# Mutating a minibinder against a sugar phosphate isomerase/epimerase

The starting design is a 70-residue minibinder that lays two helices and the loop between them against a sugar phosphate isomerase/epimerase from Alphaproteobacteria. All structures and binding effects described here are computed, and none has been measured.

Target sequence: MHRGRRAGAHHRLRRRAGAGTVDGPADLNGVPAKFRGIALHTWTVDTTPLDAALAAAKAGGCDAVELRRIDFTRNANALDLVKQSGLPVACVGVEPGWIFSSKGEEQERLFGVFRESCQATVALGCPTLMSAMGPGSASLDEAVANMRRAGDIAGEFGLKLAVEYQFLHPVMKSLDIVRDAVRKADSGSVGLLLDAYHLQRGGRSGGAFEDVPAAEIFYVQFSDVPDAPPNGPPPVDRLPPGKGVADWSGLLRGLAAKNYTGYLSYEAPNPAHWARPAADVAREGAEAMRAEIGHAFGR

Starting binder: MKIDLSSEENRKKLSQMINFLLYYLQEYKKYFPDDDDEESLKKFKKDLKDMLKEMLKEYFGISPDDVDFI

Predicted starting complex, target first:
């Protein structure tokens, strides 16, 4: 049997390597083995029905999916479809995406929806939710209180909540401001979502998040950024890795330096993607990211 | 308290503010399409006003107390 050895030539069979494990990162080629896999975000294939999107993720070589609340509200059998697919769910997106920026009666309605999203996330066996900072009328102090409340609820369900900095937010204008708000919320259930697109657009190219402690990074999304002003909001000009201006080696090495071991989720809404077969779009994103991992770590 | 519209920077900030309000309107209608009664519209108008006041404060340093919307 020769194929296995390749592993063989195999290199590095299972010996001990001391910890065989002490493969380092970038000089330390063991690090990419620590990413859990590549997830397909359903917004990347937004015009494809959920059952076909799940099949496309599998056919495209994705290891997981990221879902949104709309996947559940449009599909009465969504939980069954996801479970039948056999795909892990990497994260569930909270919608509407402005719970932290809300107040008044809207706030109470959105927290009701949030609790339902927690229930669905647990039912999927998924450990993680995400929400954007989204538009709204709340002050920074009110957003901190909302994050703390959301963290308390997520904690009741044993879930983590990843808060996404978005570069176009008129109040939460930088990763620093969003991170400060998350830190002030002081919840073990609340951390950051790093989205490569938003980081690049917001002036944090490549690995420019050295100042973010590893423990604060709960989830990662990716897409590449065209060399042009964004369309939107929301921007739907997102590209597969390698087709834009992002520094993927810098970003991937930065994540490895933080010992990030979660999923990398392909969130690339774009009419050009929506006009193509979903499996081809999923494959393109997954293969492009795997190629960038190979470049970053010498594979 | 005047915003200098000869400034490219200020024009970009104003465009960003307007585009974000339009984005909020689109998303609100997407998720709450049945909020079309008089009371819901009144609440929505108040939220827009409050949001605009926060953006004027953040982008231009304009006090919310110095802003009056009809």
């Amino acid at each position: 049997m020769h194929r296995g050895r390749r592993a063989g030539a195999h290199h590095r069979l299972r010996r001990r390597a001391g910890a065989g494990t002490v493969d380092g990162p970038a000089d330390l080629n063991g690090v990419p083995a620590k990413f859990r896999g590549i997830a397909l975000h359903t917004w990347t294939v937004d015009t494809t029905p959920l059952d076909a999107a799940l099949a496309a993720a599998k056919a495209g070589g994705c290891d997981a999916v990221e879902l949104r609340r709309i996947d559940f509200t449009r599909n009465a059998n969504a939980l069954d479809l996801v479970k039948q697919s056999g795909l892990p769910v990497a994260c569930v997106g909270v919608e509407p995406g402005w719970i932290f920026s809300s107040k008044g009666e809207e706030q109470e309605r959105l927290f009701g929806v949030f609790r339902e999203s927690c229930q669905a996330t647990v039912a999927l066996g998924c450990p993680t939710l995400m929400s954007a900072m989204g538009p709204g009328s709340a002050s920074l102090d009110e957003a901190v209180a909302n994050m703390r409340r959301a963290g308390d609820i997520a904690g009741e369900f044993g879930l983590k909540l990843a808060v996404e900095y978005q570069f176009l937010h008129p109040v939460m204008k930088s990763l620093d401001i969003v991170r400060d708000a998350v830190r002030k919320a002081d919840s073990g259930s609340v951390g950051l979502l790093l989205d490569a697109y938003h980081l690049q657009r917001g002036g944090r190219s490549g690995g420019a998040f050295e100042d973010v402690p590893a423990a604060e990074i709960f989830y990662v999304q990716f897409s590449d950024v065209p060399d042009a002003p964004p369309n939107g909001p929301p921007p739907v000009d997102r590209l597969p890795p390698g087709k834009g201006v992002a520094d993927w080696s810098g970003l991937l090495r930065g994540l490895a330096a933080k010992n990030y071991t979660g999923y990398l989720s392909y969130e690339a809404p774009n009419p050009a993607h929506w006009a193509r077969p979903a499996a081809d779009v999923a494959r393109e994103g997954a293969e492009a990211m795997r190629a960038e991992i190979g470049h970053a770590f010498g594979r | 308290m005047k915003i200098d519209l000869s400034s490219e920077e200020n024009r970009k900030k104003l465009s960003q503010m307007i585009n974000f309000l339009l984005y909020y309107l689109q998303e609100y209608k997407k998720y709450f399409p049945d909020d079309d009664d008089e009371e819901s519209l009144k609440k929505f108008k108040k939220d827009l006003k409050d949001m605009l006041k926060e953006m004027l404060k953040e982008y231009f340093g304009i006090s919310p107390d110095d802003v009056d919307f009809i």

The site consists mostly of loops rich in proline. The binder's first helix presents aromatic side chains to the target's Trp98, Pro135, Pro170, Pro233 and Pro234. Its connecting loop meets a target helix at Arg109 and Leu110, and its second helix runs past the target's Gly136, Ser137, Val171 and Lys173.

Each design mutates the working design, meaning the best one so far, and is compared with it. Mutations are always in the binder.

## Glu58Val

Glu58, in the second helix, rests against the target's Val171. With valine in its place, the design ranks about the same, and glutamate stays.

Valine keeps that contact and also reaches the target's Lys173. The position seems to accept either a charged or a small nonpolar side chain.

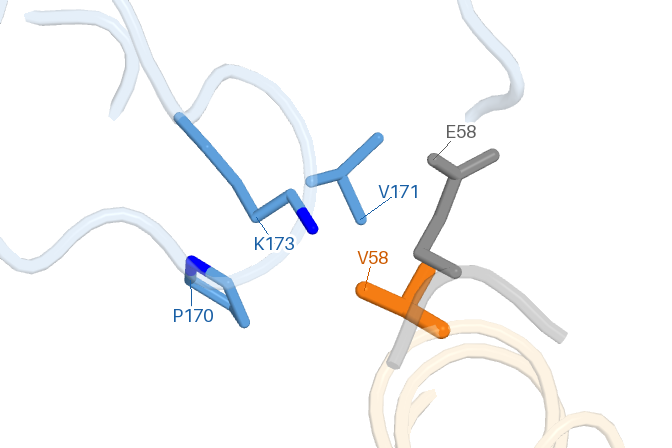
Glu58Val beside the target's Pro170, Val171 and Lys173, with the old side chain in gray, the new one in orange and target residues in blue. These views use one predicted model apiece and draw its polar contacts as dashes; the description keeps to bonds found in a majority of the models.

## Tyr23Ile

Tyr23, in the first helix, lies against the target's Pro135, Pro233 and Pro234. Swapping it for isoleucine is predicted to weaken binding sharply, so the tyrosine remains.

The variant has no reliable docked structure. Aromatic faces stack well on proline rings, and a shorter, branched side chain probably cannot span these two target loops.

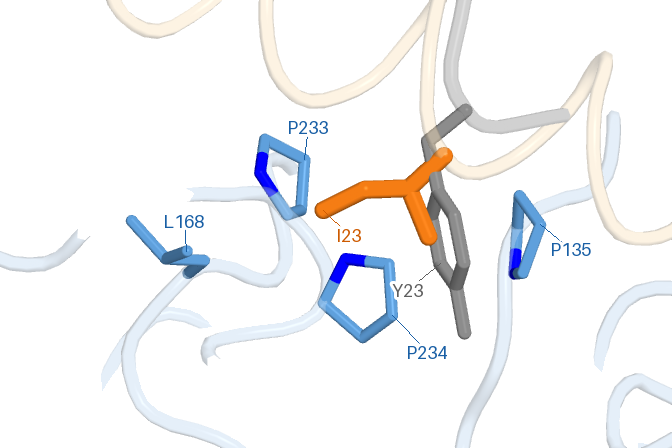
Tyr23Ile overlaid on the working design's pose, with the target's Pro135, Leu168, Pro233 and Pro234.

## Asp35Glu

In the binder's loop, Asp35 forms a salt bridge with the target's Arg109. Lengthening it to glutamate is expected to hurt, and the mutation is dropped.

The salt bridge survives, but the binder's Tyr28 loses its hydrogen bond to Arg109 while gaining contact with the target's Trp98. The extra carbon may disturb the arrangement around the arginine, even though the charge is unchanged.

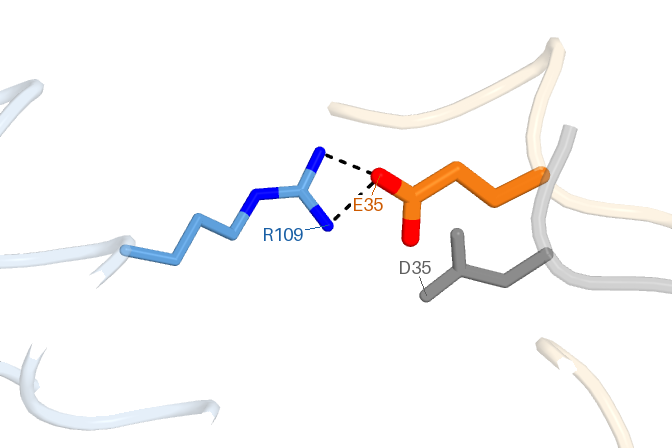
Asp35Glu next to the target's Arg109.

## Met51Gln

Met51, in the second helix, lies along the target's Pro135, Gly136 and Ser137. Glutamine here is predicted to stabilize the complex and enters the working design.

Gln51 stays against Gly136 and Ser137 and adds a hydrogen bond to the Gly136 backbone. Glycine leaves its backbone accessible, which plausibly suits a polar side chain better than methionine.

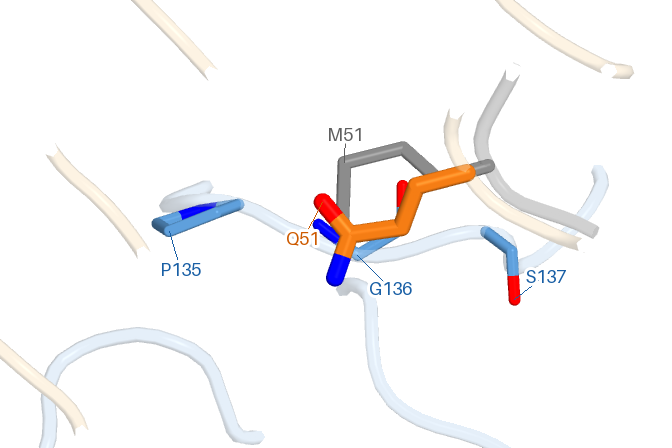
Met51Gln with the target's Pro135, Gly136 and Ser137.

## Phe32Arg

From the binder's loop, Phe32 nestles among the target's Pro96, Trp98, Arg109 and Leu110. The arginine variant ranks far worse and is set aside.

No dependable pose emerges. The likely cost is twofold: a largely nonpolar patch loses its partner ring, and a positive charge arrives beside Arg109.

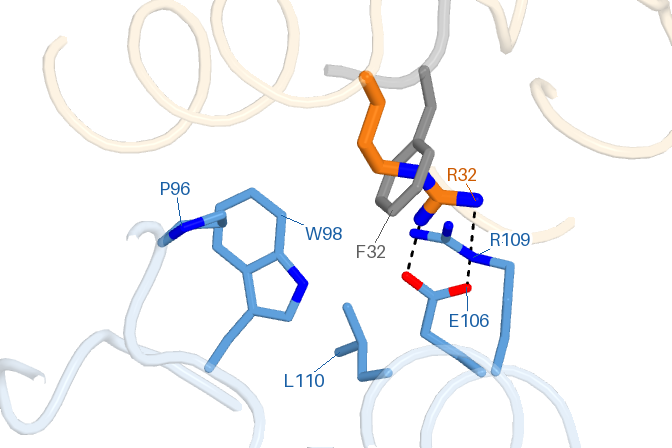
Phe32Arg among the target's Pro96, Trp98, Glu106, Arg109 and Leu110.

## Asp35Tyr

This design puts tyrosine in place of Asp35, the salt-bridge partner of the target's Arg109. Affinity is expected to fall steeply, so aspartate is retained.

The binder's placement becomes uncertain. Tyrosine removes the negative charge and adds bulk. Taken with the milder penalty for glutamate, this suggests that both charge and short reach matter here.

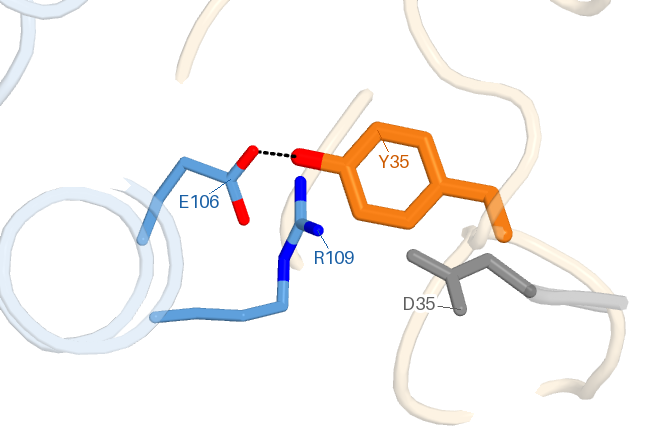
Asp35Tyr near the target's Glu106 and Arg109.

## Met55Arg

Met55, in the second helix, leans on the target's Pro170. Arginine is predicted to destabilize the complex severely and is not carried forward.

There is no trustworthy structure to inspect. One possibility is that the charged group finds no partner beside the target's nonpolar Pro170 and Val171.

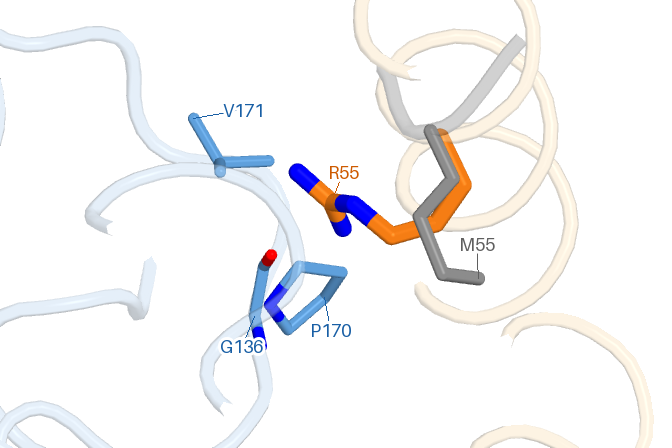
Met55Arg superimposed on the working design's pose, with the target's Gly136, Pro170 and Val171.

## Gln51Ser

Gln51 touches the target's Gly136 and Ser137 and hydrogen bonds to the glycine's backbone. Shortening it to serine leaves predicted binding essentially unchanged, and glutamine stays.

Serine makes the same backbone bond, suggesting that polarity counts for more than length. The binder's Tyr28 also loses its bond to the target's Arg109, so that loss alone may not explain the Asp35Glu result.

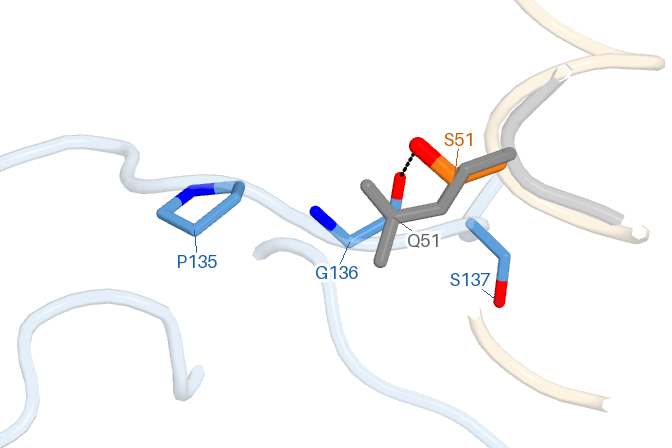
Gln51Ser alongside the target's Pro135, Gly136 and Ser137.

## Tyr23Arg

Here arginine replaces Tyr23, the ring that contacts the target's Pro135, Pro233 and Pro234. The change is expected to hurt badly, and the working design keeps tyrosine.

The variant cannot be docked with confidence. Arginine has the reach that isoleucine lacks, yet both fare poorly, which points to the aromatic ring as the feature these prolines favor.

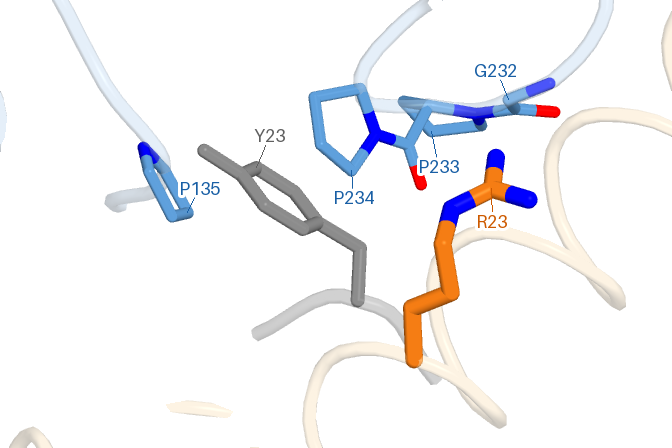
Tyr23Arg placed on the working design's pose, with the target's Pro135, Gly232, Pro233 and Pro234.

## Phe20Lys, Glu27Asp and Lys30Tyr

These mutations all fall in the first helix. Phe20 sits against the target's Pro135, His169, Pro170 and Pro233, Glu27 touches its Trp98, and Lys30 only grazes its Ile70. Together they are predicted to weaken binding greatly, and none is kept.

No convincing pose results. Trading a well-surrounded phenylalanine for a charged lysine is the obvious suspect, but its effect cannot be separated from the other two.

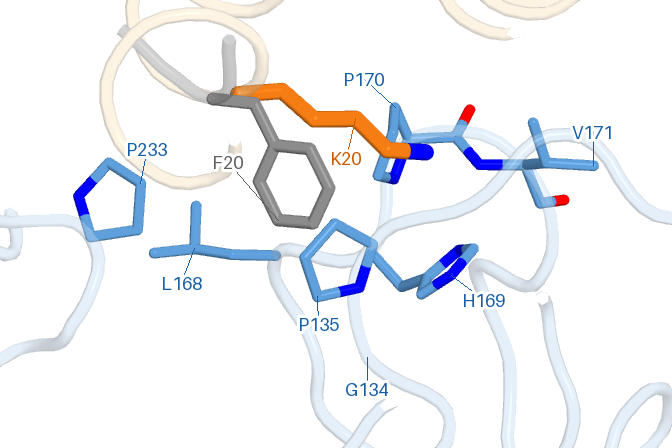
Phe20Lys laid over the working design's pose, with the target's Gly134, Pro135, Leu168, His169, Pro170, Val171 and Pro233.

## Asn19Leu, Lys30Pro and Lys43Glu

In the first helix, Asn19 brushes the target's Gly232 and Pro233, and Lys30 brushes its Ile70. Lys43, in the second helix, forms a salt bridge with the target's Glu105. The combination ranks much worse and is discarded.

The modelled complex is again unreliable. Proline could disrupt the first helix, and Glu43 would bring a negative charge toward the target's Glu105 and Glu106. Any of the three mutations may contribute.

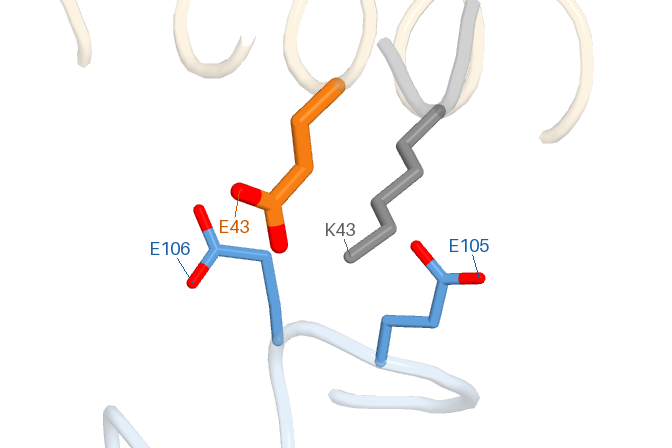
Lys43Glu near the target's Glu105 and Glu106.

## Tyr59Asn

Tyr59, in the second helix, rests on the target's Pro170 and Lys173. Asparagine is expected to enhance affinity, and it joins Gln51 in the working design.

Asn59 hydrogen bonds to Lys173 and to the Pro170 backbone. The binder's Gln16 also gains contact with Pro170 and a bond to the backbone of the target's Leu168. A compact amide apparently satisfies polar groups that the ring merely covered.

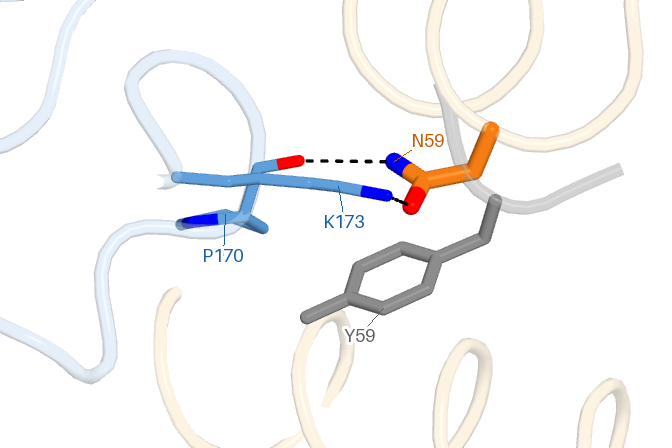
Tyr59Asn with the target's Pro170 and Lys173.

## Asn19Tyr, Lys43Arg and Met55Tyr

Going into this design, Asn19 touches the target's Pro233, Lys43 pairs with its Glu105, and Met55 contacts its Pro170. The three mutations together are predicted to strengthen binding, and all are carried forward.

Tyr19 spreads across the target's Leu168, Gly232 and Pro233. Arg43 forms a salt bridge with the target's Glu106, though it also approaches the like-charged Arg109. Tyr55 covers the target's Pro170 and Val171 and hydrogen bonds to the Gly136 backbone, while the binder's Gln51 gives up its own bond there and Gln16 loses its bond to Leu168. Broader aromatic packing may explain the gain, but no single mutation can be credited.

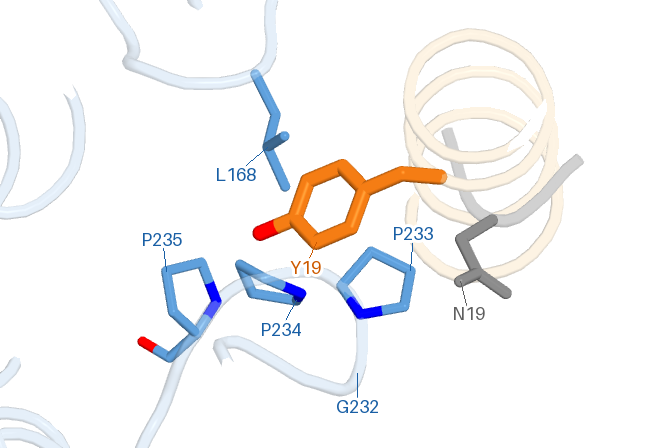
Asn19Tyr against the target's Leu168, Gly232, Pro233, Pro234 and Pro235.

## Tyr31Ala

Tyr31, in the first helix, contacts the target's Glu95, Pro96 and Trp98. Cutting it back to alanine is expected neither to help nor to hurt, and tyrosine stays.

Alanine still touches Pro96 and Trp98. The binder's Phe32 regains contact with Trp98 and its Tyr23 bonds to the target's Gln166, while Arg43 loses its salt bridge. These shifts may offset one another, leaving the ring dispensable.

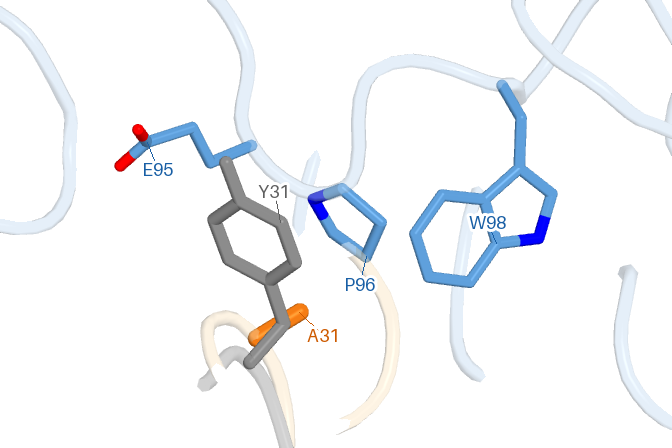
Tyr31Ala beside the target's Glu95, Pro96 and Trp98.

## The final design and what the target favors

The best design overall carries Asn19Tyr, Lys43Arg, Met51Gln, Met55Tyr and Tyr59Asn. It ranks far better than the start, and its interface is predicted with confidence.

Final binder: MKIDLSSEENRKKLSQMIYFLLYYLQEYKKYFPDDDDEESLKRFKKDLKDQLKEYLKENFGISPDDVDFI

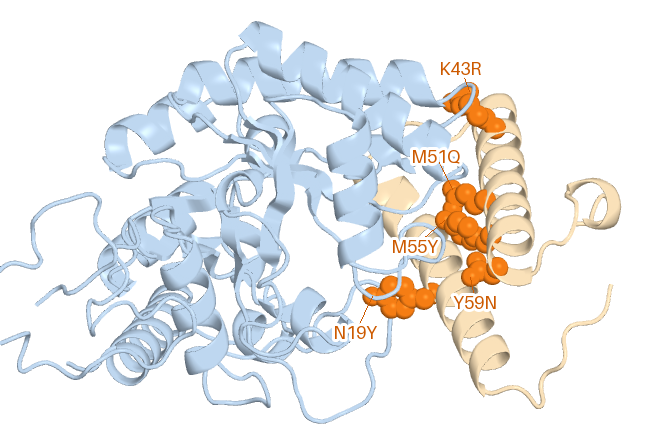
The final complex, with the target in pale blue, the binder in pale orange and side chains that differ from the start as orange spheres.

The predictions favor aromatic rings against this target's prolines. The clearest cases are the binder's Tyr23, between Pro135 and the Pro233 loop, and its Phe32, against Pro96 and Leu110. Phe20, Tyr19 and Tyr55 fit the pattern, although their evidence comes only from combined mutations.

Polar groups on the target call for matching partners on the binder: a short acid at position 35 for Arg109, glutamine or serine at 51 beside Gly136, and asparagine at 59 for Lys173 and the Pro170 backbone. A positive charge at 43 plausibly suits the target's Glu105 and Glu106. Binder positions 31 and 58 appear more forgiving.

The changes to avoid, by these predictions, are arginine at binder positions 23, 32 or 55, isoleucine in place of the ring at 23, and a longer or bulkier replacement for Asp35.